# Mutating a minibinder against a DUF2490 domain-containing protein

The target is a DUF2490 domain-containing protein from Burkholderiales.

Target sequence: MKRYLIHSVLRNIYAGLMLISIQTLAQALPVGFKDSWMTMGELGKDYSEANLIYTFVPTTSVGAGVVGLKYKHGATQHTRRIEMIDAHINHRVARWNFPEAQANVYVQIGVGQAKGSFFSGSEAVLLPGVQLDYETRRIYTAFKWHGSYAKAFDFTRTSISGGFSFYKTEYDEWQPWAIVEVSRQGGDLKDATEVTPYLRFIHKTLFIEAGAPFQKGQSQGIKVNFRYTF

Starting binder sequence: MAYTEEELEAKIEAHVAASKEVIVVYNSDTLGLSKLTLGDAKAMMAIAERKYGKLKTTKQAANHGDVIIRVYKNR

Predicted starting complex, target first:
Amino acid sequence: MKRYLIHSVLRNIYAGLMLISIQTLAQALPVGFKDSWMTMGELGKDYSEANLIYTFVPTTSVGAGVVGLKYKHGATQHTRRIEMIDAHINHRVARWNFPEAQANVYVQIGVGQAKGSFFSGSEAVLLPGVQLDYETRRIYTAFKWHGSYAKAFDFTRTSISGGFSFYKTEYDEWQPWAIVEVSRQGGDLKDATEVTPYLRFIHKTLFIEAGAPFQKGQSQGIKVNFRYTF
Amino acid sequence: MAYTEEELEAKIEAHVAASKEVIVVYNSDTLGLSKLTLGDAKAMMAIAERKYGKLKTTKQAANHGDVIIRVYKNR
Repeated sequence: MKRYLIHSVLRNIYAGLMLISIQTLAQALPVGFKDSWMTMGELGKDYSEANLIYTFVPTTSVGAGVVGLKYKHGATQHTRRIEMIDAHINHRVARWNFPEAQANVYVQIGVGQAKGSFFSGSEAVLLPGVQLDYETRRIYTAFKWHGSYAKAFDFTRTSISGGFSFYKTEYDEWQPWAIVEVSRQGGDLKDATEVTPYLRFIHKTLFIEAGAPFQKGQSQGIKVNFRYTF
Repeated sequence: MAYTEEELEAKIEAHVAASKEVIVVYNSDTLGLSKLTLGDAKAMMAIAERKYGKLKTTKQAANHGDVIIRVYKNR
């Protein structure tokens, strides 16, 4: 039934550190300032999500989200559709501050209810996730892993991102970044590696980026990611 | 706010005295302010600008919205 729940999480951590899959259902594991709200999500042709998140202590937030996903099932090549609502807890396990750098470790656990084109009724979904990142004022690197585990489907996505800002800025200035994300999807998704360049713009707590995969895979067309803390 | 303006101002002044810079950070781990809220961070910015004028700021962790504000004292 849930043969991937325990083994896939553990094996994806161990075996997938150098391999890449992208977030299938959740874009970020951010924790904001205490008592802040955050809206965040992704808009794309085959994948969209939107979240509202509240940070009640500086290390921990709770959120609720909606997800729409369309994909080809690897084994059958049939197009499948999933719609889901979820709730999740995000926790910053560690943060290291250096003179001009910061490193973070985040974990997430969520639960959702999904409806799909290939099963009847709704199904509970378990949504674990992990993010490691390191950034300086001009360099960004991140590792992300996310899973989606239900009776009718299992997905994994692992990604590594890296990039740079064209220049240092003050807080009140827009800062452009060029980012490349290399991701690998697995589970019931067709195994695929995607390379996605992004242009990312950051201003205060606003984060917005747009990109498109170099070649056809699970994702098609332009993807826009956003995050705003208030 | 988790801190009073007096507490925030005292932390800023102590830091400036020790380092000759004003540092304001929008996360919980700076200057020992483990309970820092978004309101506290905004207040620290306002206090620093009132005391030291227009600030030269830096983004340390822009992808998380963190900021370190550095003011070179113009005395």

All structures and binding effects described here are computed predictions, not measurements.

## Helix 2 and the surface around target Y171

The first mutant carries K42E, in the binder's second helix, and its predicted effect is strongly positive. Neither lysine nor glutamate holds a steady contact with the target here, but the binder shifts its pose. Binder Y26 gains hydrogen bonds with target G32 and R95 and rests against target P58, while binder L38, T57 and K59 lose contacts. The charge reversal seems to act indirectly, perhaps by favoring another placement of the binder. K42E becomes the running best.

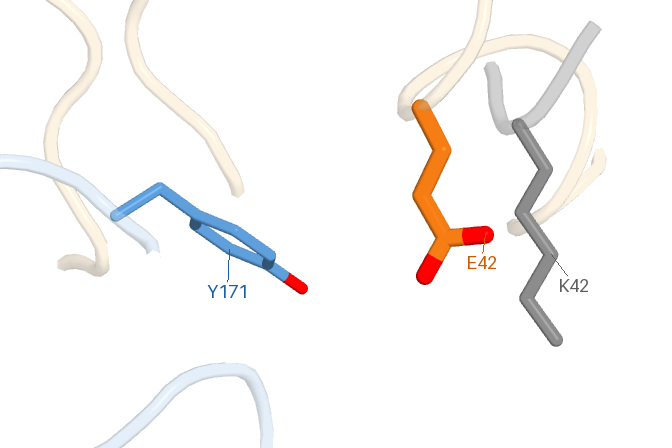
K42E near target Y171, with the old side chain in gray, the new one in orange and the target in blue. Throughout, dashed lines are the polar contacts of just the one model drawn; the discussion ignores those that don't recur across predictions.

Adding L38E+A61R has a negative predicted effect. In helix 2, binder E38 keeps leucine's contact with target F33 but loses target T205. In strand 2, binder R61 reaches further than alanine, adding target I202 and hydrogen bonds to target Y171 and the K204 backbone. Elsewhere, binder V67 leaves Y171. The extra arginine contacts do not rescue the pair, and either mutation could be responsible.

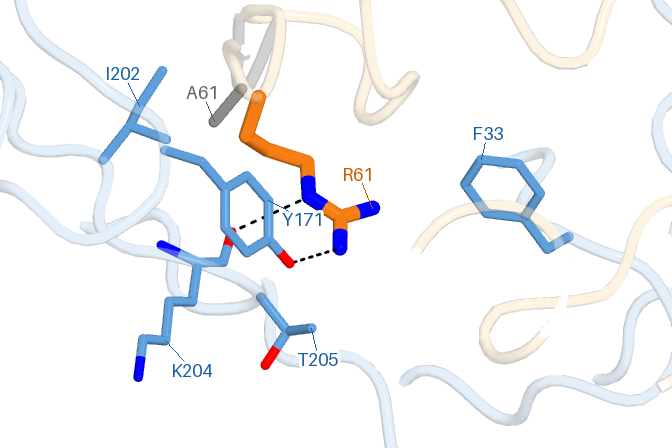
A61R with target F33, Y171, I202, K204 and T205.

## Strand 1 and the loop beside target K34

I23V, in binder strand 1, is neutral in the prediction and is not kept. Neither side chain contacts the target steadily, so removing a methyl group plausibly matters little. Binder N27 gains a hydrogen bond to target R95 as binder Y26 loses its own.

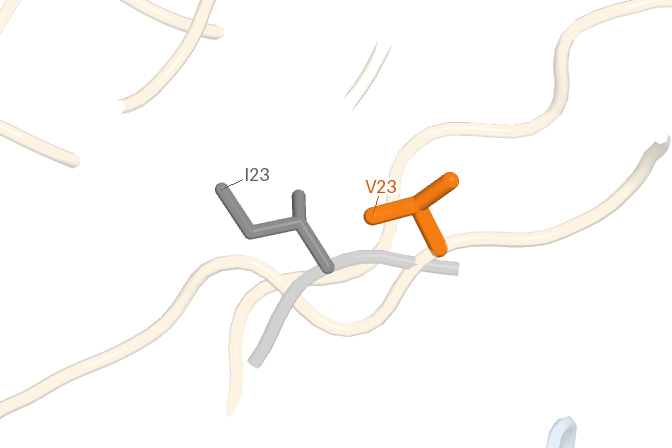
I23V, with no target residue near enough to draw.

The predicted effect of K35E is also neutral, and the running best stands. Lysine and glutamate in this binder loop both lie against target K34. Opposite charges might be expected to help, but no salt bridge appears.

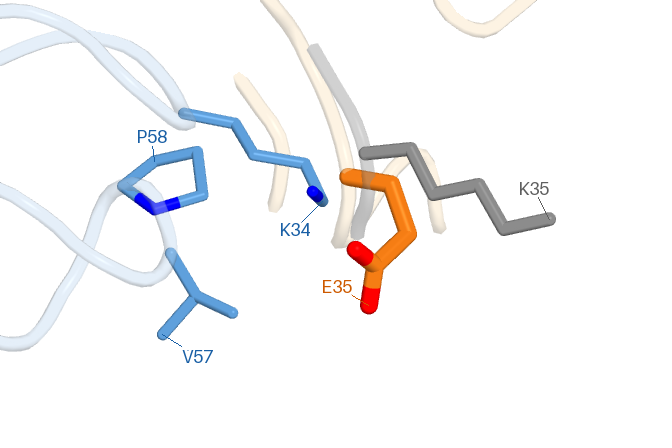
K35E with target K34, V57 and P58.

## Strands 2 and 3 and the loop at target E135

For A61L+Y72R, the predicted effect is negative. The pose shifts, and binder position 61 trades target Y171 and K204 for Q102 and E135. In strand 3, binder R72 loses the hydrogen bond and packing that tyrosine makes with target E100. Leucine may be too bulky for alanine's site, but its effect cannot be separated from the loss of the tyrosine. Both mutations are dropped.

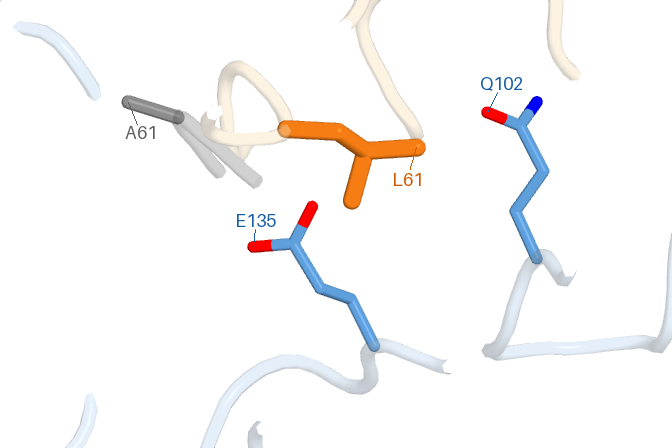
A61L with target Q102 and E135, the old binder overlaid on the new pose.

N63F, in the loop after binder strand 2, has a negative predicted effect and is discarded. Asparagine hydrogen-bonds to target E135 and R200 while fitting against target Y140, W177 and I202. Phenylalanine preserves the backbone hydrogen bonds to target E135 and R227, but loses the side-chain bonds and the contacts with W177 and I202. The rigid ring probably fits this site poorly.

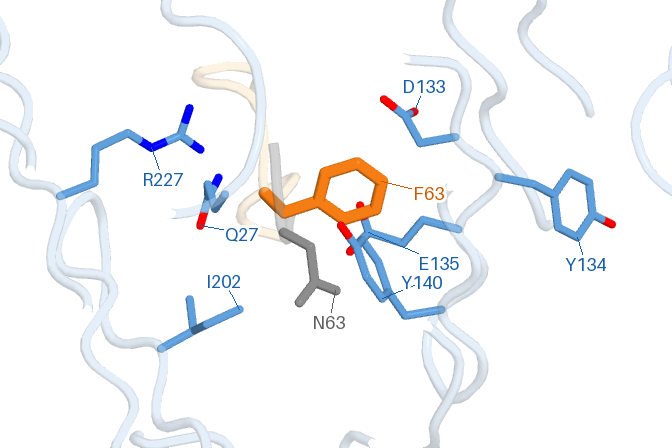
N63F among target residues including E135, Y140, I202 and R227.

With T57V+H64N the predicted effect is positive, and both mutations join the running best. In binder strand 2, T57 has no steady contact and V57 only grazes target E170. In the loop, binder H64 hydrogen-bonds to target Q102 and N104, whereas N64 bonds to target Q102 and Y106 and, through its backbone, to E135. Contacts also change along strand 1: binder I23 meets target E100, binder V25 and N27 meet target N97, and binder Y26 lets go of the target. The smaller asparagine may seat the loop better, although neither mutation is tested alone.

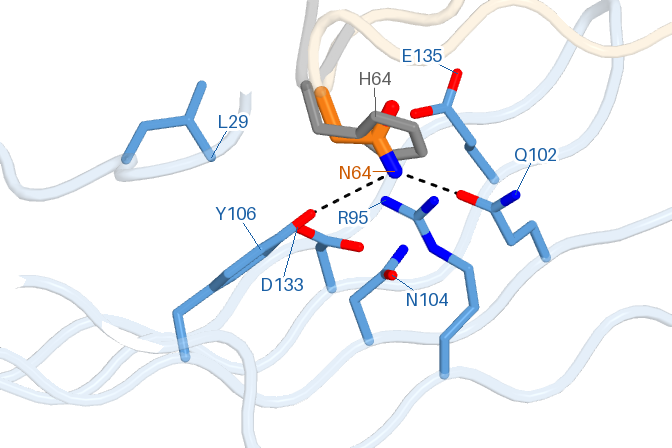
H64N with nearby target residues, including Q102, N104, Y106 and E135.

## The target loops at E100 and E170

I23V on this new background again gives a neutral prediction and is left out. Binder I23 now touches target P99 and E100, and the shorter valine loses both. Binder V24 and Y72 take over those partners, which may compensate.

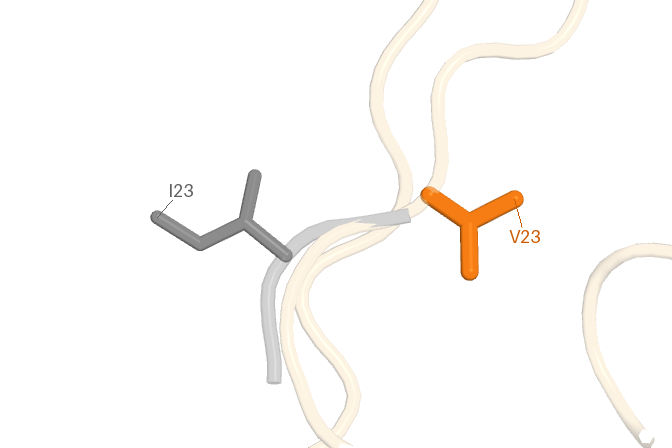
I23V, with the old binder overlaid on the new pose and no target residue close enough to show.

The prediction for M45K, in helix 2, is negative, so methionine stays. Binder M45 lies against target Y171, while lysine forms a salt bridge with target E170 instead. Binder K59 loses its own bridge to E170 at the same time. The mutant thus appears to give up a nonpolar contact with an aromatic ring merely to move an existing charge pair.

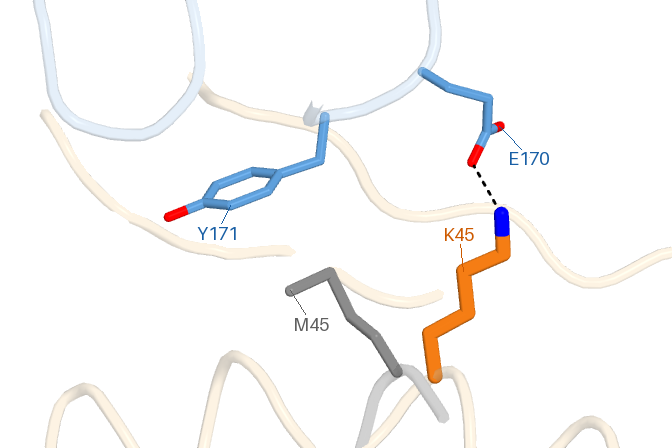
M45K with target E170 and Y171.

Y72M has no appreciable predicted effect and is not adopted. In the running best, binder Y72 only brushes target E100 and R137, and methionine makes no steady contact. This end of strand 3 seems to contribute little in the present pose.

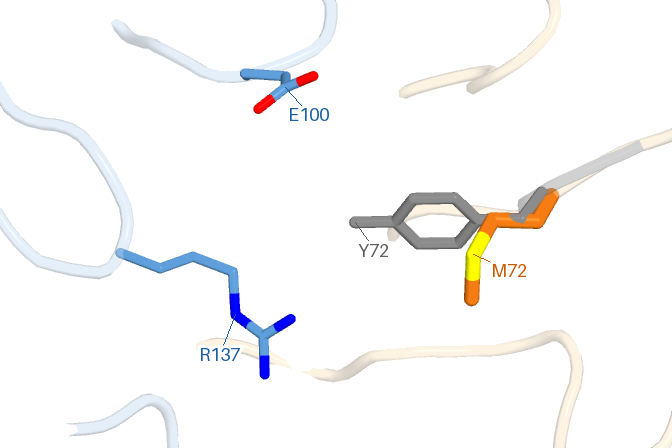
Y72M with target E100 and R137.

The double mutant V25I+K59H is predicted to be neutral, leaving the running best unchanged. In strand 1, binder I25 loses valine's contacts with target N97 and P99. In strand 2, binder H59 gives up the salt bridge to target E170 and leans on target Y171, while keeping its backbone hydrogen bonds to both. Those bonds do not require lysine, which may explain the tolerance.

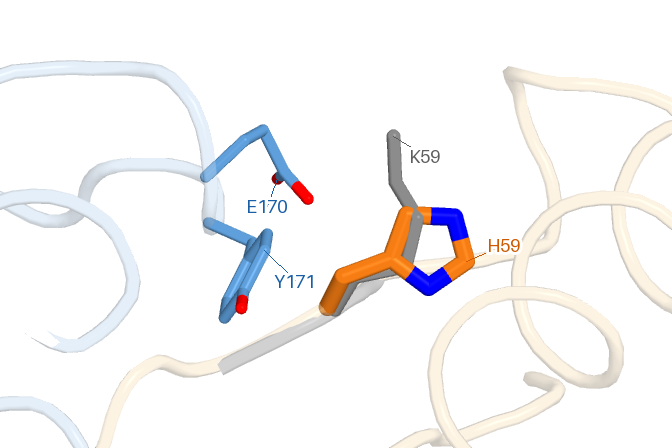
K59H with target E170 and Y171.

## The binder segment from strand 1 to helix 2

L36N is neutral in its predicted effect and is not carried forward. Asparagine in this binder loop loses leucine's packing against target F33, but the backbone-to-backbone hydrogen bond with target K34 survives. The side-chain contact seems dispensable while the loop stays in place.

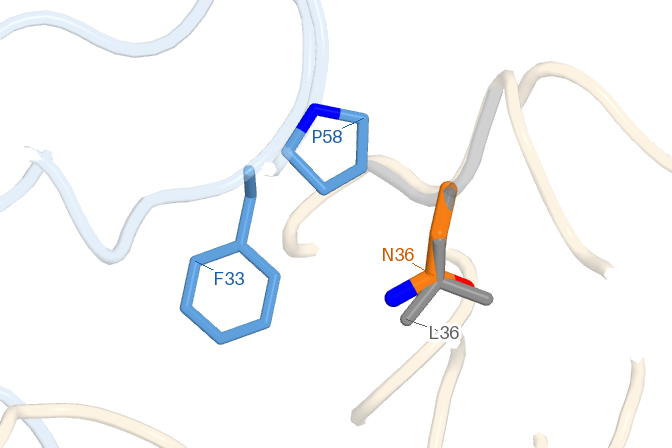
L36N with target F33 and P58.

A positive predicted effect follows from Y26L, in strand 1, and this mutant becomes the running best. By now binder Y26 has no steady target contact, and leucine makes none either. Elsewhere, binder N64 loses its hydrogen bond to target Y106. The contacts do not explain the gain; better packing within the binder is one possibility.

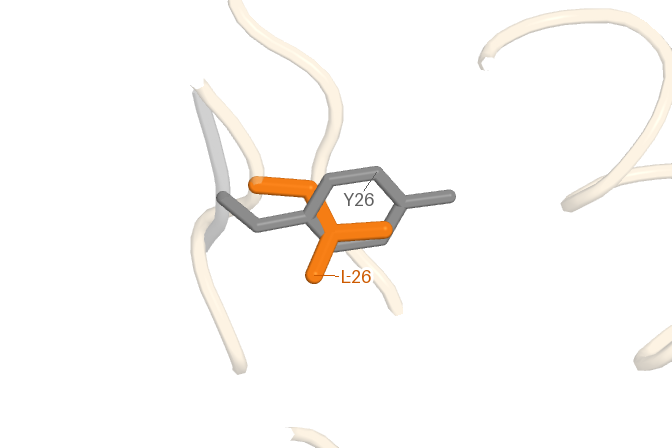
Y26L, with no target residue within drawing range.

## Strand 2 and the patch around target I202

For N63L the predicted effect is neutral, and asparagine is retained. Binder L63 loses the side-chain hydrogen bonds to target E135 and R200 but keeps the backbone bonds, and it nestles against target Y140, W177, R200, I202 and F207. Nonpolar packing apparently replaces the lost polar bonds. Phenylalanine loses the same bonds and also loses packing, which suggests that fit matters more here than polarity.

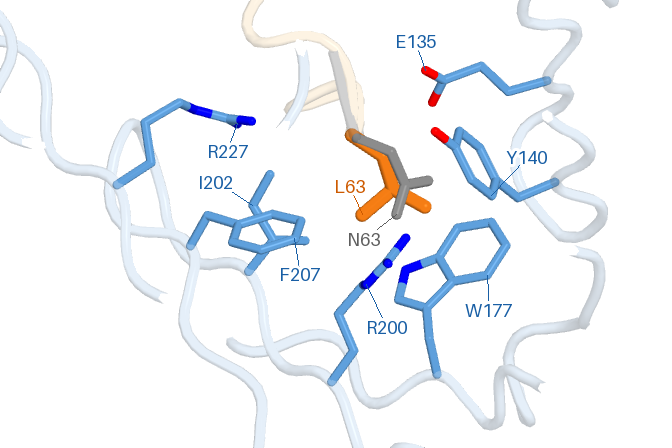
N63L with target E135, Y140, W177, R200, I202, F207 and R227.

L38D+Q60S comes out negative in the prediction and is set aside. Binder D38, like E38 before it, keeps target F33 and loses T205. In strand 2, binder Q60 hydrogen-bonds to target E135 and the T136 backbone and lies along R137, whereas the short serine only skims target R137, T169 and Y171. Binder M45 also loses Y171. Either mutation could account for the decline.

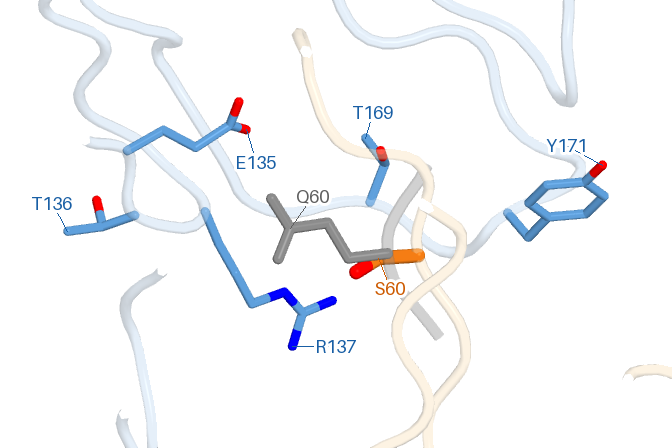
Q60S with target E135, T136, R137, T169 and Y171.

A61S makes essentially no predicted difference, so alanine remains. Binder S61 loses alanine's contact with target Y171, stays against target K204 and adds a hydrogen bond to its backbone. Binder Q60 meanwhile loses its bond to target E135, so gains and losses may cancel.

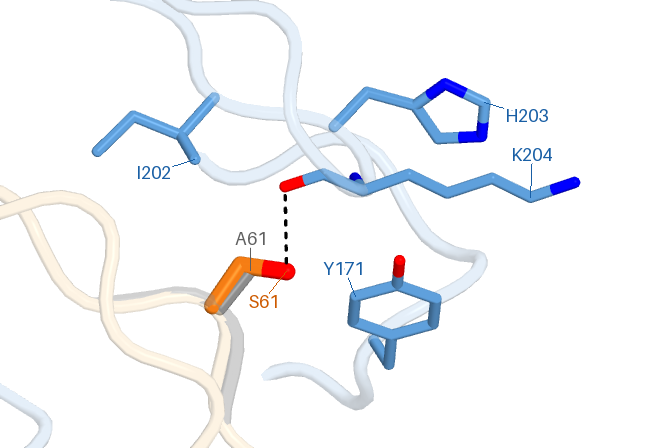
A61S with target Y171, I202, H203 and K204.

## Helix 2 and the loop before it

The predicted effect of E42D is neutral, and glutamate is kept. Both acids make only glancing contact with target Y171. Their equivalence fits the idea that K42E helps through charge, or through removal of lysine, more than through a specific contact.

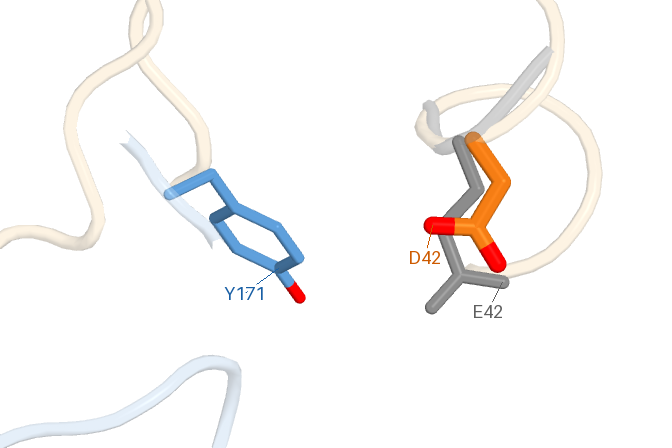
E42D beside target Y171.

L36K has a strongly negative predicted effect and is rejected. Binder K36 loses both the packing against target F33 and the backbone hydrogen bond with target K34. That bond passes to binder K35, while binder V25, S28 and T30 lose contacts with target P99, P58 and N97, respectively. Since asparagine is tolerated here, lost hydrophobicity alone is an unlikely cause. The long, positive side chain may be repelled by target K34, pushing the loop out of register.

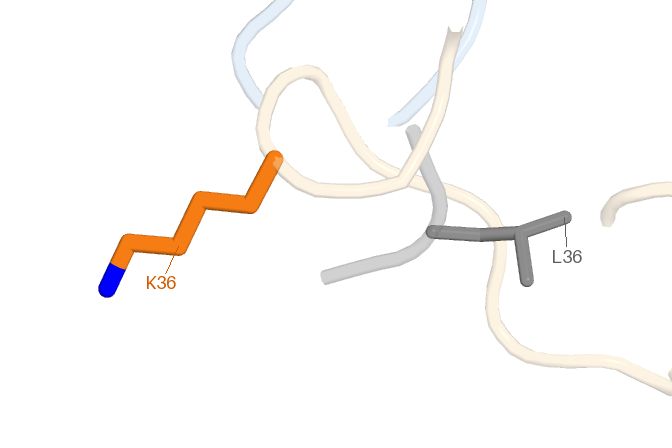
L36K, with the old binder overlaid on the new pose and no target residue near enough to draw.

## The whole interface

The best design carries Y26L+K42E+T57V+H64N. Relative to the start, the combined predicted effect is strongly positive, and the interface is modelled with confidence.

Final binder sequence: MAYTEEELEAKIEAHVAASKEVIVVLNSDTLGLSKLTLGDAEAMMAIAERKYGKLKVTKQAANNGDVIIRVYKNR

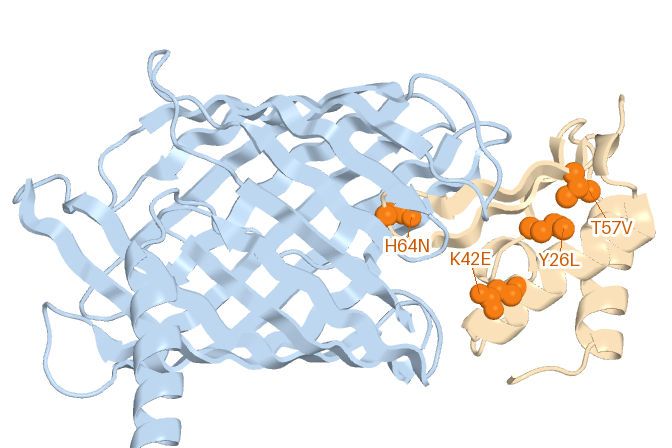
The final complex, with the target in pale blue, the binder in pale orange and the side chains that differ from the start as orange spheres.

The predictions favor a binder anchored by strand 2 and the loop after it. Backbone hydrogen bonds join binder position 59 to target E170 and Y171, binder positions 63 and 64 to target E135, and position 63 to target R227. Binder position 59 accepts lysine or histidine, 61 suits a small alanine or serine, and 63 takes asparagine or leucine. Glutamine at 60 and asparagine at 64 supply polar bonds, though the evidence for each comes from a double mutant.

Around this anchor, the predictions favor methionine at binder position 45 against target Y171, leucine at 38 against target F33 and T205, and leucine or asparagine at 36 to preserve the backbone pairing with target K34. They also favor an acid at binder position 42 and leucine at 26, despite little or no direct contact.

The binder substitutions to avoid are lysine at 36 above all, lysine at 45 and phenylalanine at 63. Acids at 38, serine at 60, large side chains at 61 and arginine at 72 are also suspect, but each appears only alongside another mutation.